Scientist: The target is Protein SCO1/2 from Hyphomicrobiales: MTDAPTPAIGKPFELKSHRGEIVDNAFLRGKPYLAFFGFTHCPDICPTTLFELTDLMKELGPTADGFNVIFITVDPERDDPELLKAYMTSFHQRIMALRGTKEQTQTAVKAFAAYARKVPTEGGNYTMDHTAGVYLMDADGGFRGTLDMHEPREVRLRKIQNLLDDAK

The starting design is a 75-residue minibinder: SEERIRELRFILKVIATTIGKLMKRYMEVLEEYKKAGDTERGRELKEHMRRIMRAIIALSERYAEVMRELERELQ

The two are predicted to dock like this:
């Protein structure tokens, strides 16, 4: 019998932020970060998660400067740079929306052991089925766990504070 | 400027579209909640509805902020 290896999380990726920055593992090194996969056509989980993260960051105040938050689109075909820039104006200003080519997107999805796929909808359109959790990454790019948005707010805040405390 | 006005109008369109999707989703979850009643699933659906409504309210406030900025630009 052979044991399957645990998938590594935090493999290399490279994307571009809605502000034009190149964001890769070297850019993110030195601070913990939160990573969340989504897309602008998402009817529910993406905007609700982004507002919940916005509220957490506002509650933390200056403490939130201690970590980065990235929102990685899984739908670069429809989430063009102009749309992402406009979309992100409704959330905390320090959340970075990241976009790349189809290939760069697949690399990022694999880097977090996540998944994403198109699901056809009415009228020849589509939605995206994707991993919905928020990844907790330490300052060295190591995986520390996830935020589940069904967890109590106090638990989510404590997980973020633990992440920040370990980075000191 | 005319460029800023176009930008603000696009932002309003994006916010309104997002609100519309959230309202449709809210109604779908409401129908599921009516079926589930006073159960553990019903309580989970009720909390889900609250999260959607908080997002709708926040976006509505943001929409109003952008509208005020647009009005200033049109003076």
């Amino acid at each position: 019998m052979t044991d399957a290896p645990t998938p590594a999380i935090g493999k290399p990726f490279e994307l571009k932020s809605h502000r034009g920055e190149i964001v890769d593992n070297a850019f993110l090194r030195g601070k913990p970060y939160l990573a969340f996969f989504g897309f602008t056509h998402c009817p529910d989980i993406c905007p609700t998660t982004l507002f919940e993260l916005t509220d957490l960051m506002k509650e933390l105040g200056p403490t939130a400067d201690g970590f980065n938050v990235i929102f990685i689109t899984v739908d670069p075909e429809r989430d063009d740079p102009e749309l992402l820039k406009a979309y992100m104006t409704s959330f905390h200003q320090r959340i970075m929306a990241l976009r790349g080519t189809k290939e760069q997107t697949q690399t990022a999805v694999k880097a977090f052991a996540a998944y994403a796929r198109k699901v056809p909808t009415e009228g020849g359109n589509y939605t995206m089925d994707h991993t919905a959790g928020v990844y907790l990454m330490d300052a060295d790019g190591g995986f520390r766990g996830t935020l589940d948005m069904h967890e109590p707010r106090e638990v989510r805040l404590r997980k973020i504070q633990n992440l920040l405390d370990d980075a000191k | 400027s005319e460029e800023r006005i176009r930008e603000l109008r696009f932002i309003l369109k994006v916010i309104a579209t997002t609100i519309g999707k959230l309202m449709k989703r809210y109604m779908e979850v409401l129908e599921e909640y009516k079926k589930a009643g006073d159960t553990e699933r019903g309580r989970e659906l009720k909390e889900h509805m609250r999260r959607i409504m908080r997002a709708i309210i926040a976006l509505s406030e943001r929409y109003a902020e952008v509208m005020r900025e647009l009005e200033r630009e049109l003076q």

Where do they meet?

Colleague: Two binder helices cover a target loop carrying Pro43 and Asp44, plus helical stretches around target Phe51 and Ala86. All structures and outcomes here are computed predictions, not measurements.

Scientist: The starting design is our baseline. The first trial is Leu59Glu, in the binder's second helix, where leucine grazes target Ser90. Is it beneficial, detrimental or neutral?

Colleague: Strongly detrimental, by prediction, and the binder cannot be placed reliably. A carboxylate is probably costly near target Phe51 and Phe91.

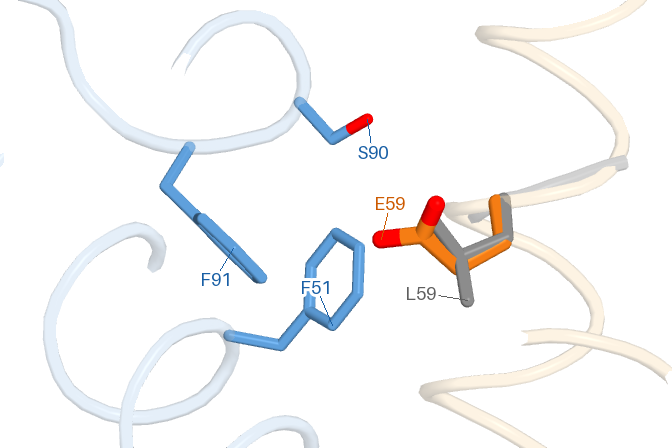
Leu59Glu overlaid on the baseline pose, with the old side chain gray, the new one orange, and target Phe51, Ser90 and Phe91 blue. Each close-up shows one of several predicted models, with close polar atoms joined by dashes; some don't hold up in repeat predictions, and the text doesn't count them.

Scientist: Binder His48, also in the second helix, rests against target Asp44 and hydrogen-bonds to it. Does His48Lys favour binding or disfavour it?

Colleague: The prediction disfavours it. Lysine makes a salt bridge to target Asp44, and contacts appear elsewhere, so the contacts don't explain the decline. An exposed charge pair need not beat a hydrogen bond with packing.

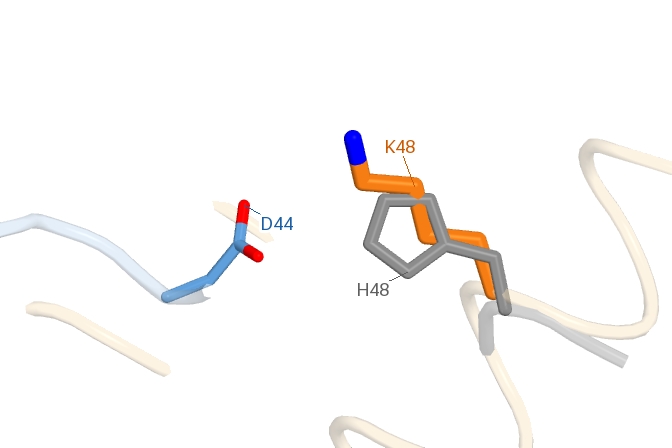
His48Lys beside target Asp44.

Scientist: In the first helix, binder Thr18 touches target Pro47 and binder Arg25 pairs with target Asp44. In the second, binder Arg51 pairs with target Glu52. Would Thr18Ile/Arg25Pro/Arg51Pro strengthen the grip?

Colleague: No, the predicted grip is far weaker, with no dependable pose. Prolines remove those charges and tend to break helices, a likely cause, though no edit is isolated.

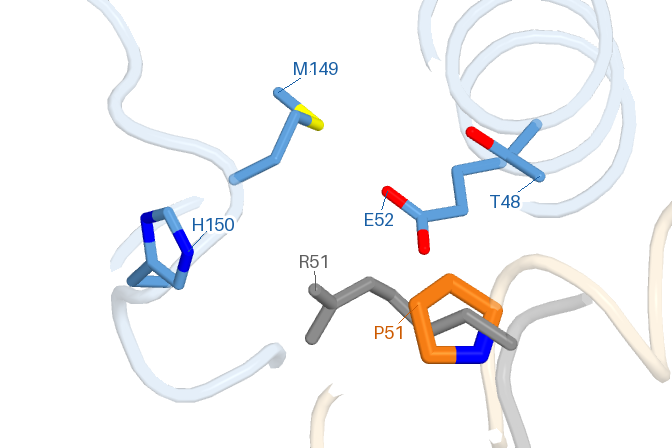
Arg51Pro overlaid on the baseline pose, near target Thr48, Glu52, Met149 and His150.

Scientist: Binder Ile52, in the second helix, lies against target Asp44. Does Ile52Trp help or hurt?

Colleague: It is predicted to hurt. Tryptophan still touches target Asp44, but binder His48 loses its hold there and meets target His150 instead. The bulky ring may displace its neighbour.

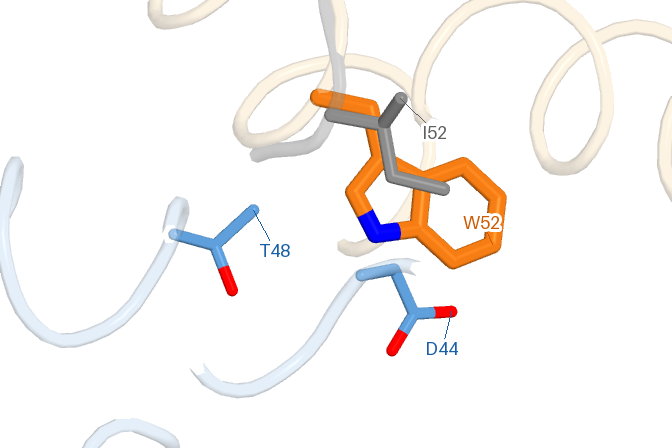
Ile52Trp with target Asp44 and Thr48.

Scientist: At that same contact, is the Ile52Asn variant predicted to be the better binder?

Colleague: Yes, predicted better, and it becomes the baseline. Asparagine only brushes target Asp44 and Thr48. Binder His48 keeps its hydrogen bond while losing its packing, and binder Lys21 gains a hydrogen bond to the backbone of target His41. Perhaps the binder settles differently against the loop.

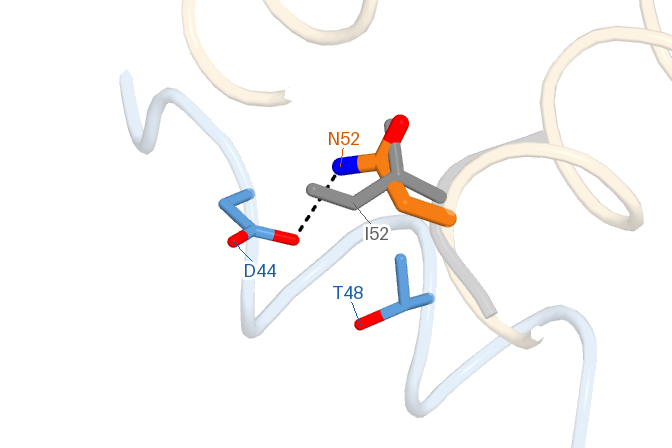
Ile52Asn with target Asp44 and Thr48.

Scientist: Binder Phe10, in the first helix, covers target Glu82, Leu83 and Ala86. In the second, binder Arg54 pairs with target Glu52, and binder Ala55 meets target Thr48 and Phe51. Tell me if Phe10Ser/Arg54Gln/Ala55Ile compromises binding.

Colleague: Yes, predicted binding is badly compromised, and the pose is uncertain. Losing the ring's packing is a plausible cause, but the other edits could contribute.

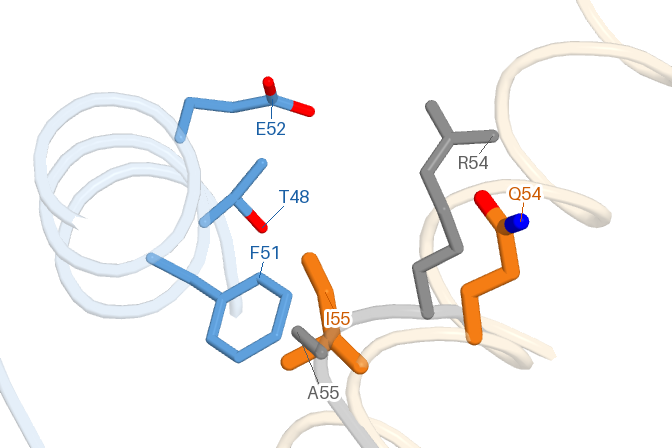
Ala55Ile and Arg54Gln with target Thr48, Phe51 and Glu52.

Scientist: Binder Lys21, in the first helix, lies along target His41 and Pro43, bonding to the former's backbone. How would you label Lys21Arg?

Colleague: Beneficial in the prediction, so it joins the baseline. Arginine keeps the packing and hydrogen-bonds to the backbone of target Thr40 instead. Its longer reach and broad guanidinium group may suit the loop's carbonyls better.

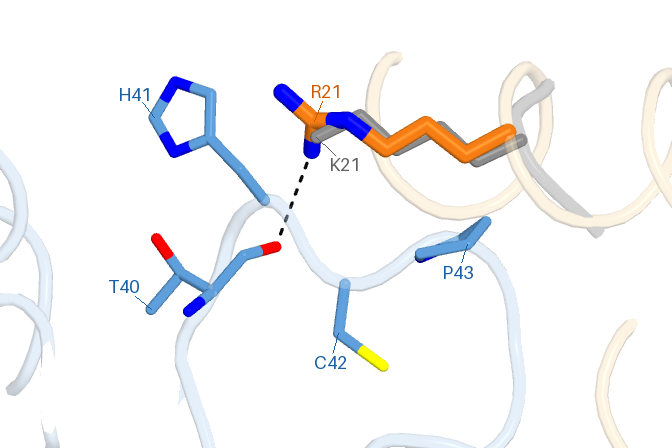
Lys21Arg with target Thr40, His41, Cys42 and Pro43.

Scientist: Binder Val14, in the first helix, nestles against target Leu83, Ala86 and Tyr87. Binder Thr18 touches target Pro47, and binder Leu59 now meets target Phe51. Does Val14Tyr/Thr18Val/Leu59Tyr favour binding?

Colleague: It heavily disfavours predicted binding, and no trustworthy pose emerges. The tyrosines may overfill spaces suited to smaller side chains, though the edits can't be separated.

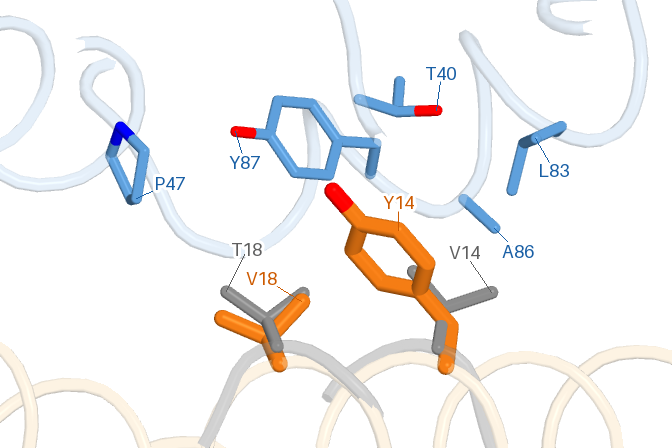
Val14Tyr and Thr18Val overlaid on the baseline pose, near target Pro47, Leu83, Ala86 and Tyr87.

Scientist: Val14Phe/His48Met/Arg54Asn replaces that same valine, the histidine bonded to target Asp44 and the arginine paired with target Glu52. Would it tighten the grip?

Colleague: No, the modelled grip is much weaker, and the binder's placement is unclear. Crowding at binder position 14 and lost polar bonds could both matter.

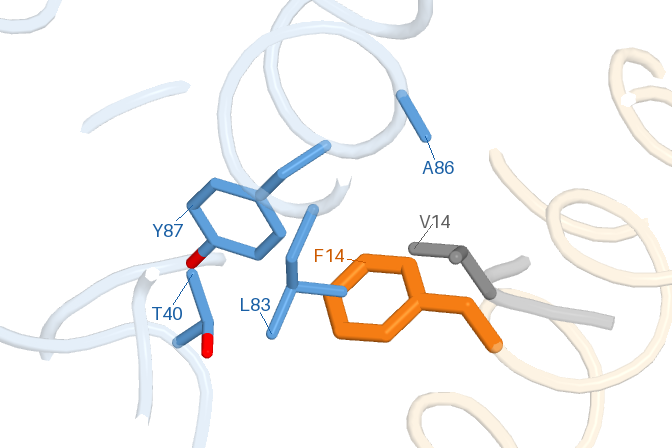
Val14Phe with target Thr40, Leu83, Ala86 and Tyr87.

Scientist: In the first helix, binder Ile11 touches target Ala86, and binder Leu22 touches target Asp44 and Pro47. Binder Arg51 now leans on and hydrogen-bonds to target His150. Does Ile11Tyr/Leu22Ile/Arg51Met help or hurt?

Colleague: It hurts, as computed. The tyrosine adds target Thr89, the isoleucine makes a backbone hydrogen bond with target Pro43, and the methionine touches target Thr48, Met149 and His150. Salt bridges appear elsewhere too. However, the hydrogen bond to target His150 goes, and binder Arg54 nears the like-charged target Arg153, which may outweigh those gains.

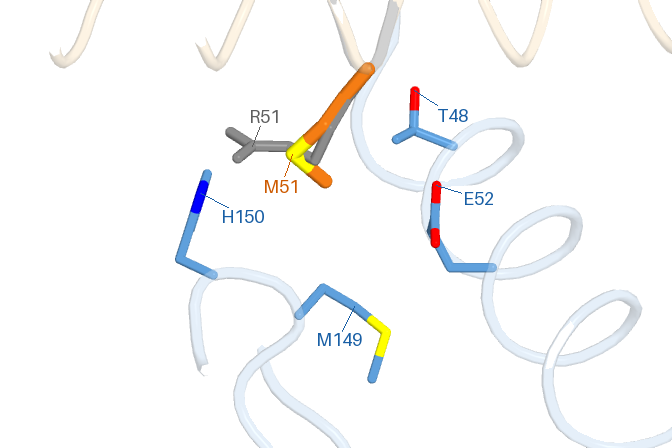
Arg51Met with target Thr48, Glu52, Met149 and His150.

Scientist: Back to binder Phe10, over target Glu82, Leu83 and Ala86. Is Phe10Leu predicted to be the better binder?

Colleague: No, predicted comparable, so phenylalanine stays. Leucine keeps target Glu82 and Ala86 but misses Leu83, and binder Val14 loses some packing. A smaller hydrophobic side chain apparently suffices.

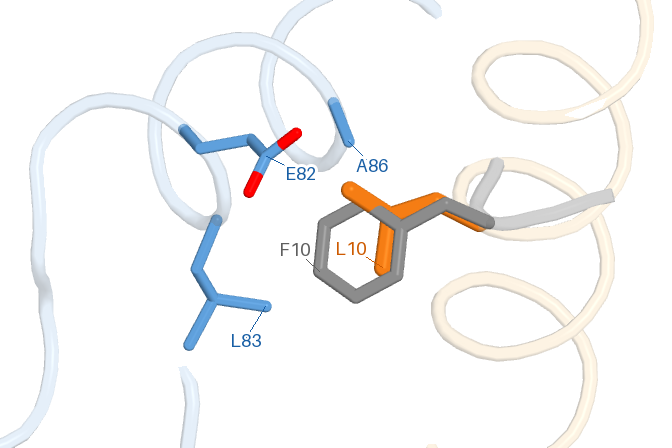
Phe10Leu with target Glu82, Leu83 and Ala86.

Scientist: Tell me if Phe10His, on that same patch, compromises binding.

Colleague: Yes, severely, according to the prediction. Histidine touches the same target residues as leucine, and binder Ile11 gains target Thr89, so contacts alone don't explain it. The position probably needs hydrophobicity more than a ring.

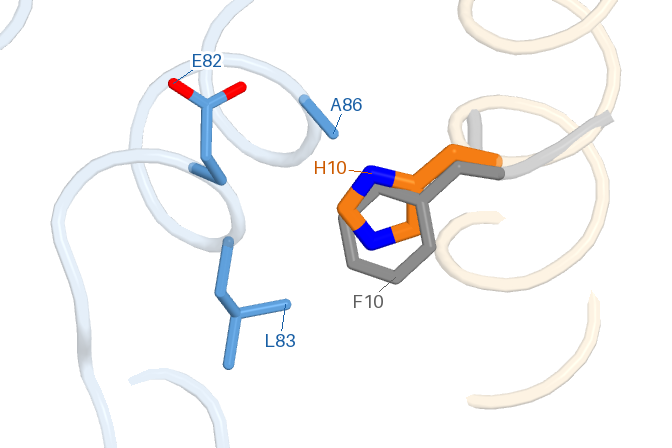
Phe10His with target Glu82, Leu83 and Ala86.

Scientist: Binder Met23, in the first helix, has no lasting target contact. Binder Asn52 brushes target Asp44 and Thr48, and binder Ala55 meets target Thr48 and Phe51. Choose a label for Met23Glu/Asn52Leu/Ala55Val.

Colleague: Beneficial, as modelled, and all three enter the baseline. Leucine rests on target Asp44, while valine spans target Pro47, Thr48 and Phe51. Binder Arg54 gains target Phe51 and a salt bridge to target Asp55, although binder Thr18 and Leu22 lose some contact. Fuller hydrophobic packing may be responsible, but no single edit can take the credit.

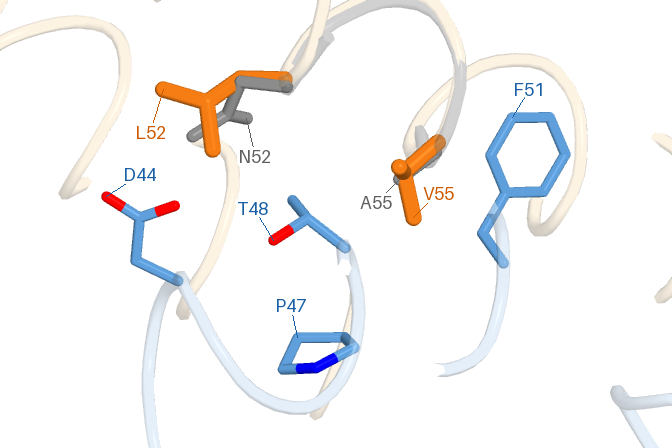
Ala55Val and Asn52Leu with target Asp44, Pro47, Thr48 and Phe51.

Scientist: Binder Glu7, early in the first helix, hardly reaches target Lys85. Would Glu7Trp strengthen the grip?

Colleague: No, predicted binding stays roughly where it is, and the baseline stands. Tryptophan lies against target Lys85 and Ala86, but packing at this edge seems to add little.

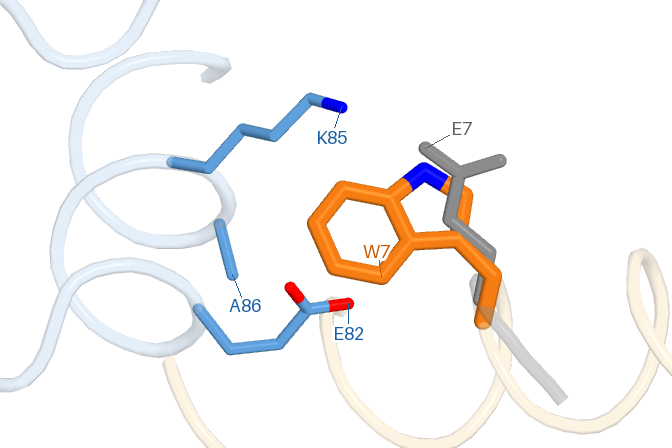
Glu7Trp with target Glu82, Lys85 and Ala86.

Scientist: Phe10His/Ile11Asn/His48Tyr changes the ring over target Glu82, Leu83 and Ala86, the isoleucine on target Ala86 and the histidine bonded to target Asp44. Does it help or hurt?

Colleague: It hurts predicted binding greatly. Tyrosine keeps the hydrogen bond and asparagine still meets target Ala86, but histidine retains only target Glu82, and several loop contacts shift. Phe10His is a likely contributor, given its effect alone.

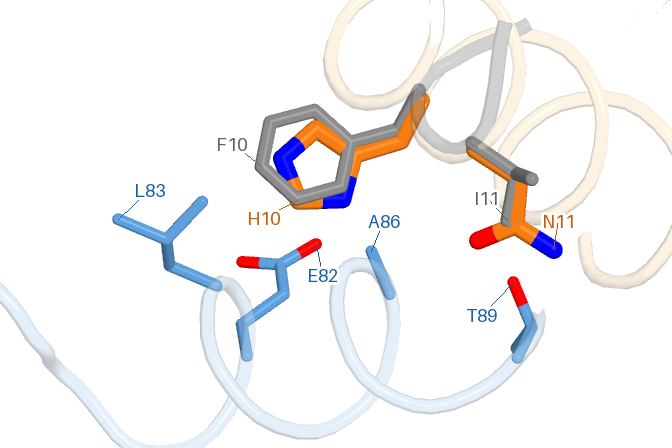
Phe10His and Ile11Asn with target Glu82, Leu83, Ala86 and Thr89.

Scientist: Binder Val14 sits against target Leu83, Ala86 and Tyr87. Is the Val14Leu variant predicted to bind better?

Colleague: No, predicted far worse. Leucine touches the same residues, while target Pro47 loses binder Val55 and regains binder Thr18. Extra bulk in a tight space may shift the binder, which would also fit the trials containing tyrosine or phenylalanine here.

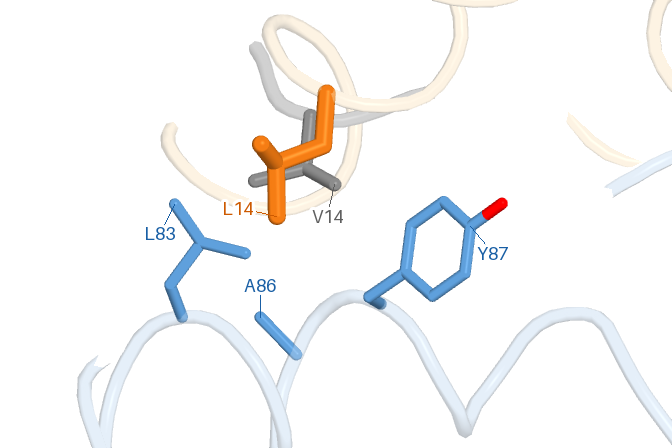
Val14Leu with target Leu83, Ala86 and Tyr87.

Scientist: Binder Glu47, in the second helix, makes no consistent target contact. Does Glu47Ala compromise binding?

Colleague: No, predicted binding is intact but no better, so glutamate stays. Alanine doesn't engage the target either, which probably explains the indifference.

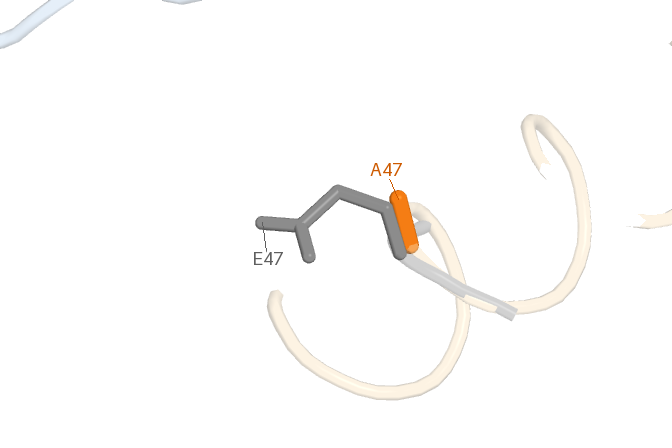
Glu47Ala, with no target residue close enough to draw.

Scientist: Binder Arg54 lies on target Phe51 and forms salt bridges with target Glu52 and Asp55. Is Arg54Asn beneficial, detrimental or neutral?

Colleague: Neutral, by prediction, and arginine is kept. Asparagine still touches target Phe51 without either salt bridge. Those charge pairs apparently contribute little overall, perhaps because water competes for them.

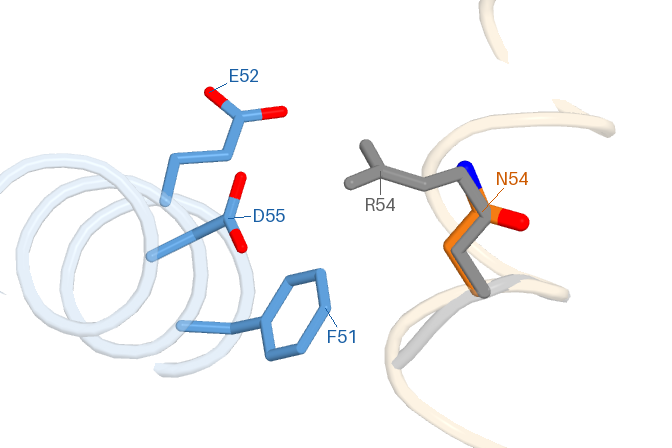
Arg54Asn with target Phe51, Glu52 and Asp55.

Scientist: Which design is best overall?

Colleague: The one carrying Lys21Arg/Met23Glu/Ile52Leu/Ala55Val relative to the start. It is predicted to bind far better, with a confidently modelled interface: SEERIRELRFILKVIATTIGRLEKRYMEVLEEYKKAGDTERGRELKEHMRRLMRVIIALSERYAEVMRELERELQ

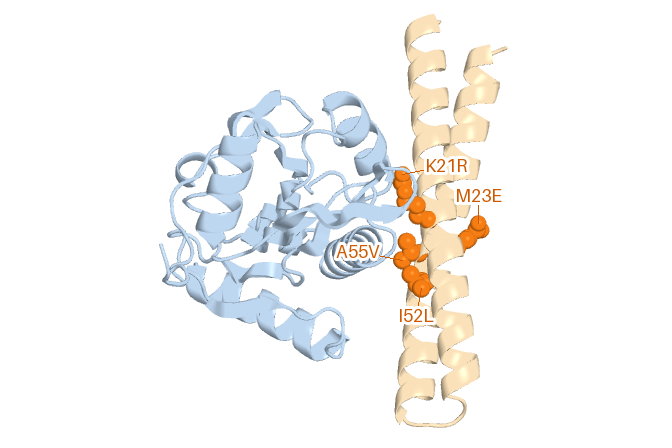
The whole final complex, with the target pale blue, the binder pale orange and side chains that differ from the start as orange spheres.

Scientist: What does this target want from a binder?

Colleague: The predictions favour closely fitted hydrophobic packing. Around target Leu83 and Ala86, that means phenylalanine or leucine at binder position 10 and a compact valine at 14. From target Asp44 to Phe51, they favour binder Leu52 and Val55, which arrive together with Glu23. Asparagine also beats isoleucine at binder position 52, so shape may matter more there than hydrophobicity.

Along the target's loops, they favour polar partners: binder Arg21 for the backbone of target Thr40, and binder Arg25 and His48 for target Asp44. Binder Arg51 also hydrogen-bonds to target His150, and binder Arg62 to the backbone of target Thr89, though among these arginines only Arg21 is assessed alone. Binder positions 7, 47 and 54 tolerate the single edits tried.

In the binder, the predictions argue against histidine at 10, extra bulk at 14, lysine at 48, tryptophan at 52, glutamate at 59 and, probably, proline within either helix.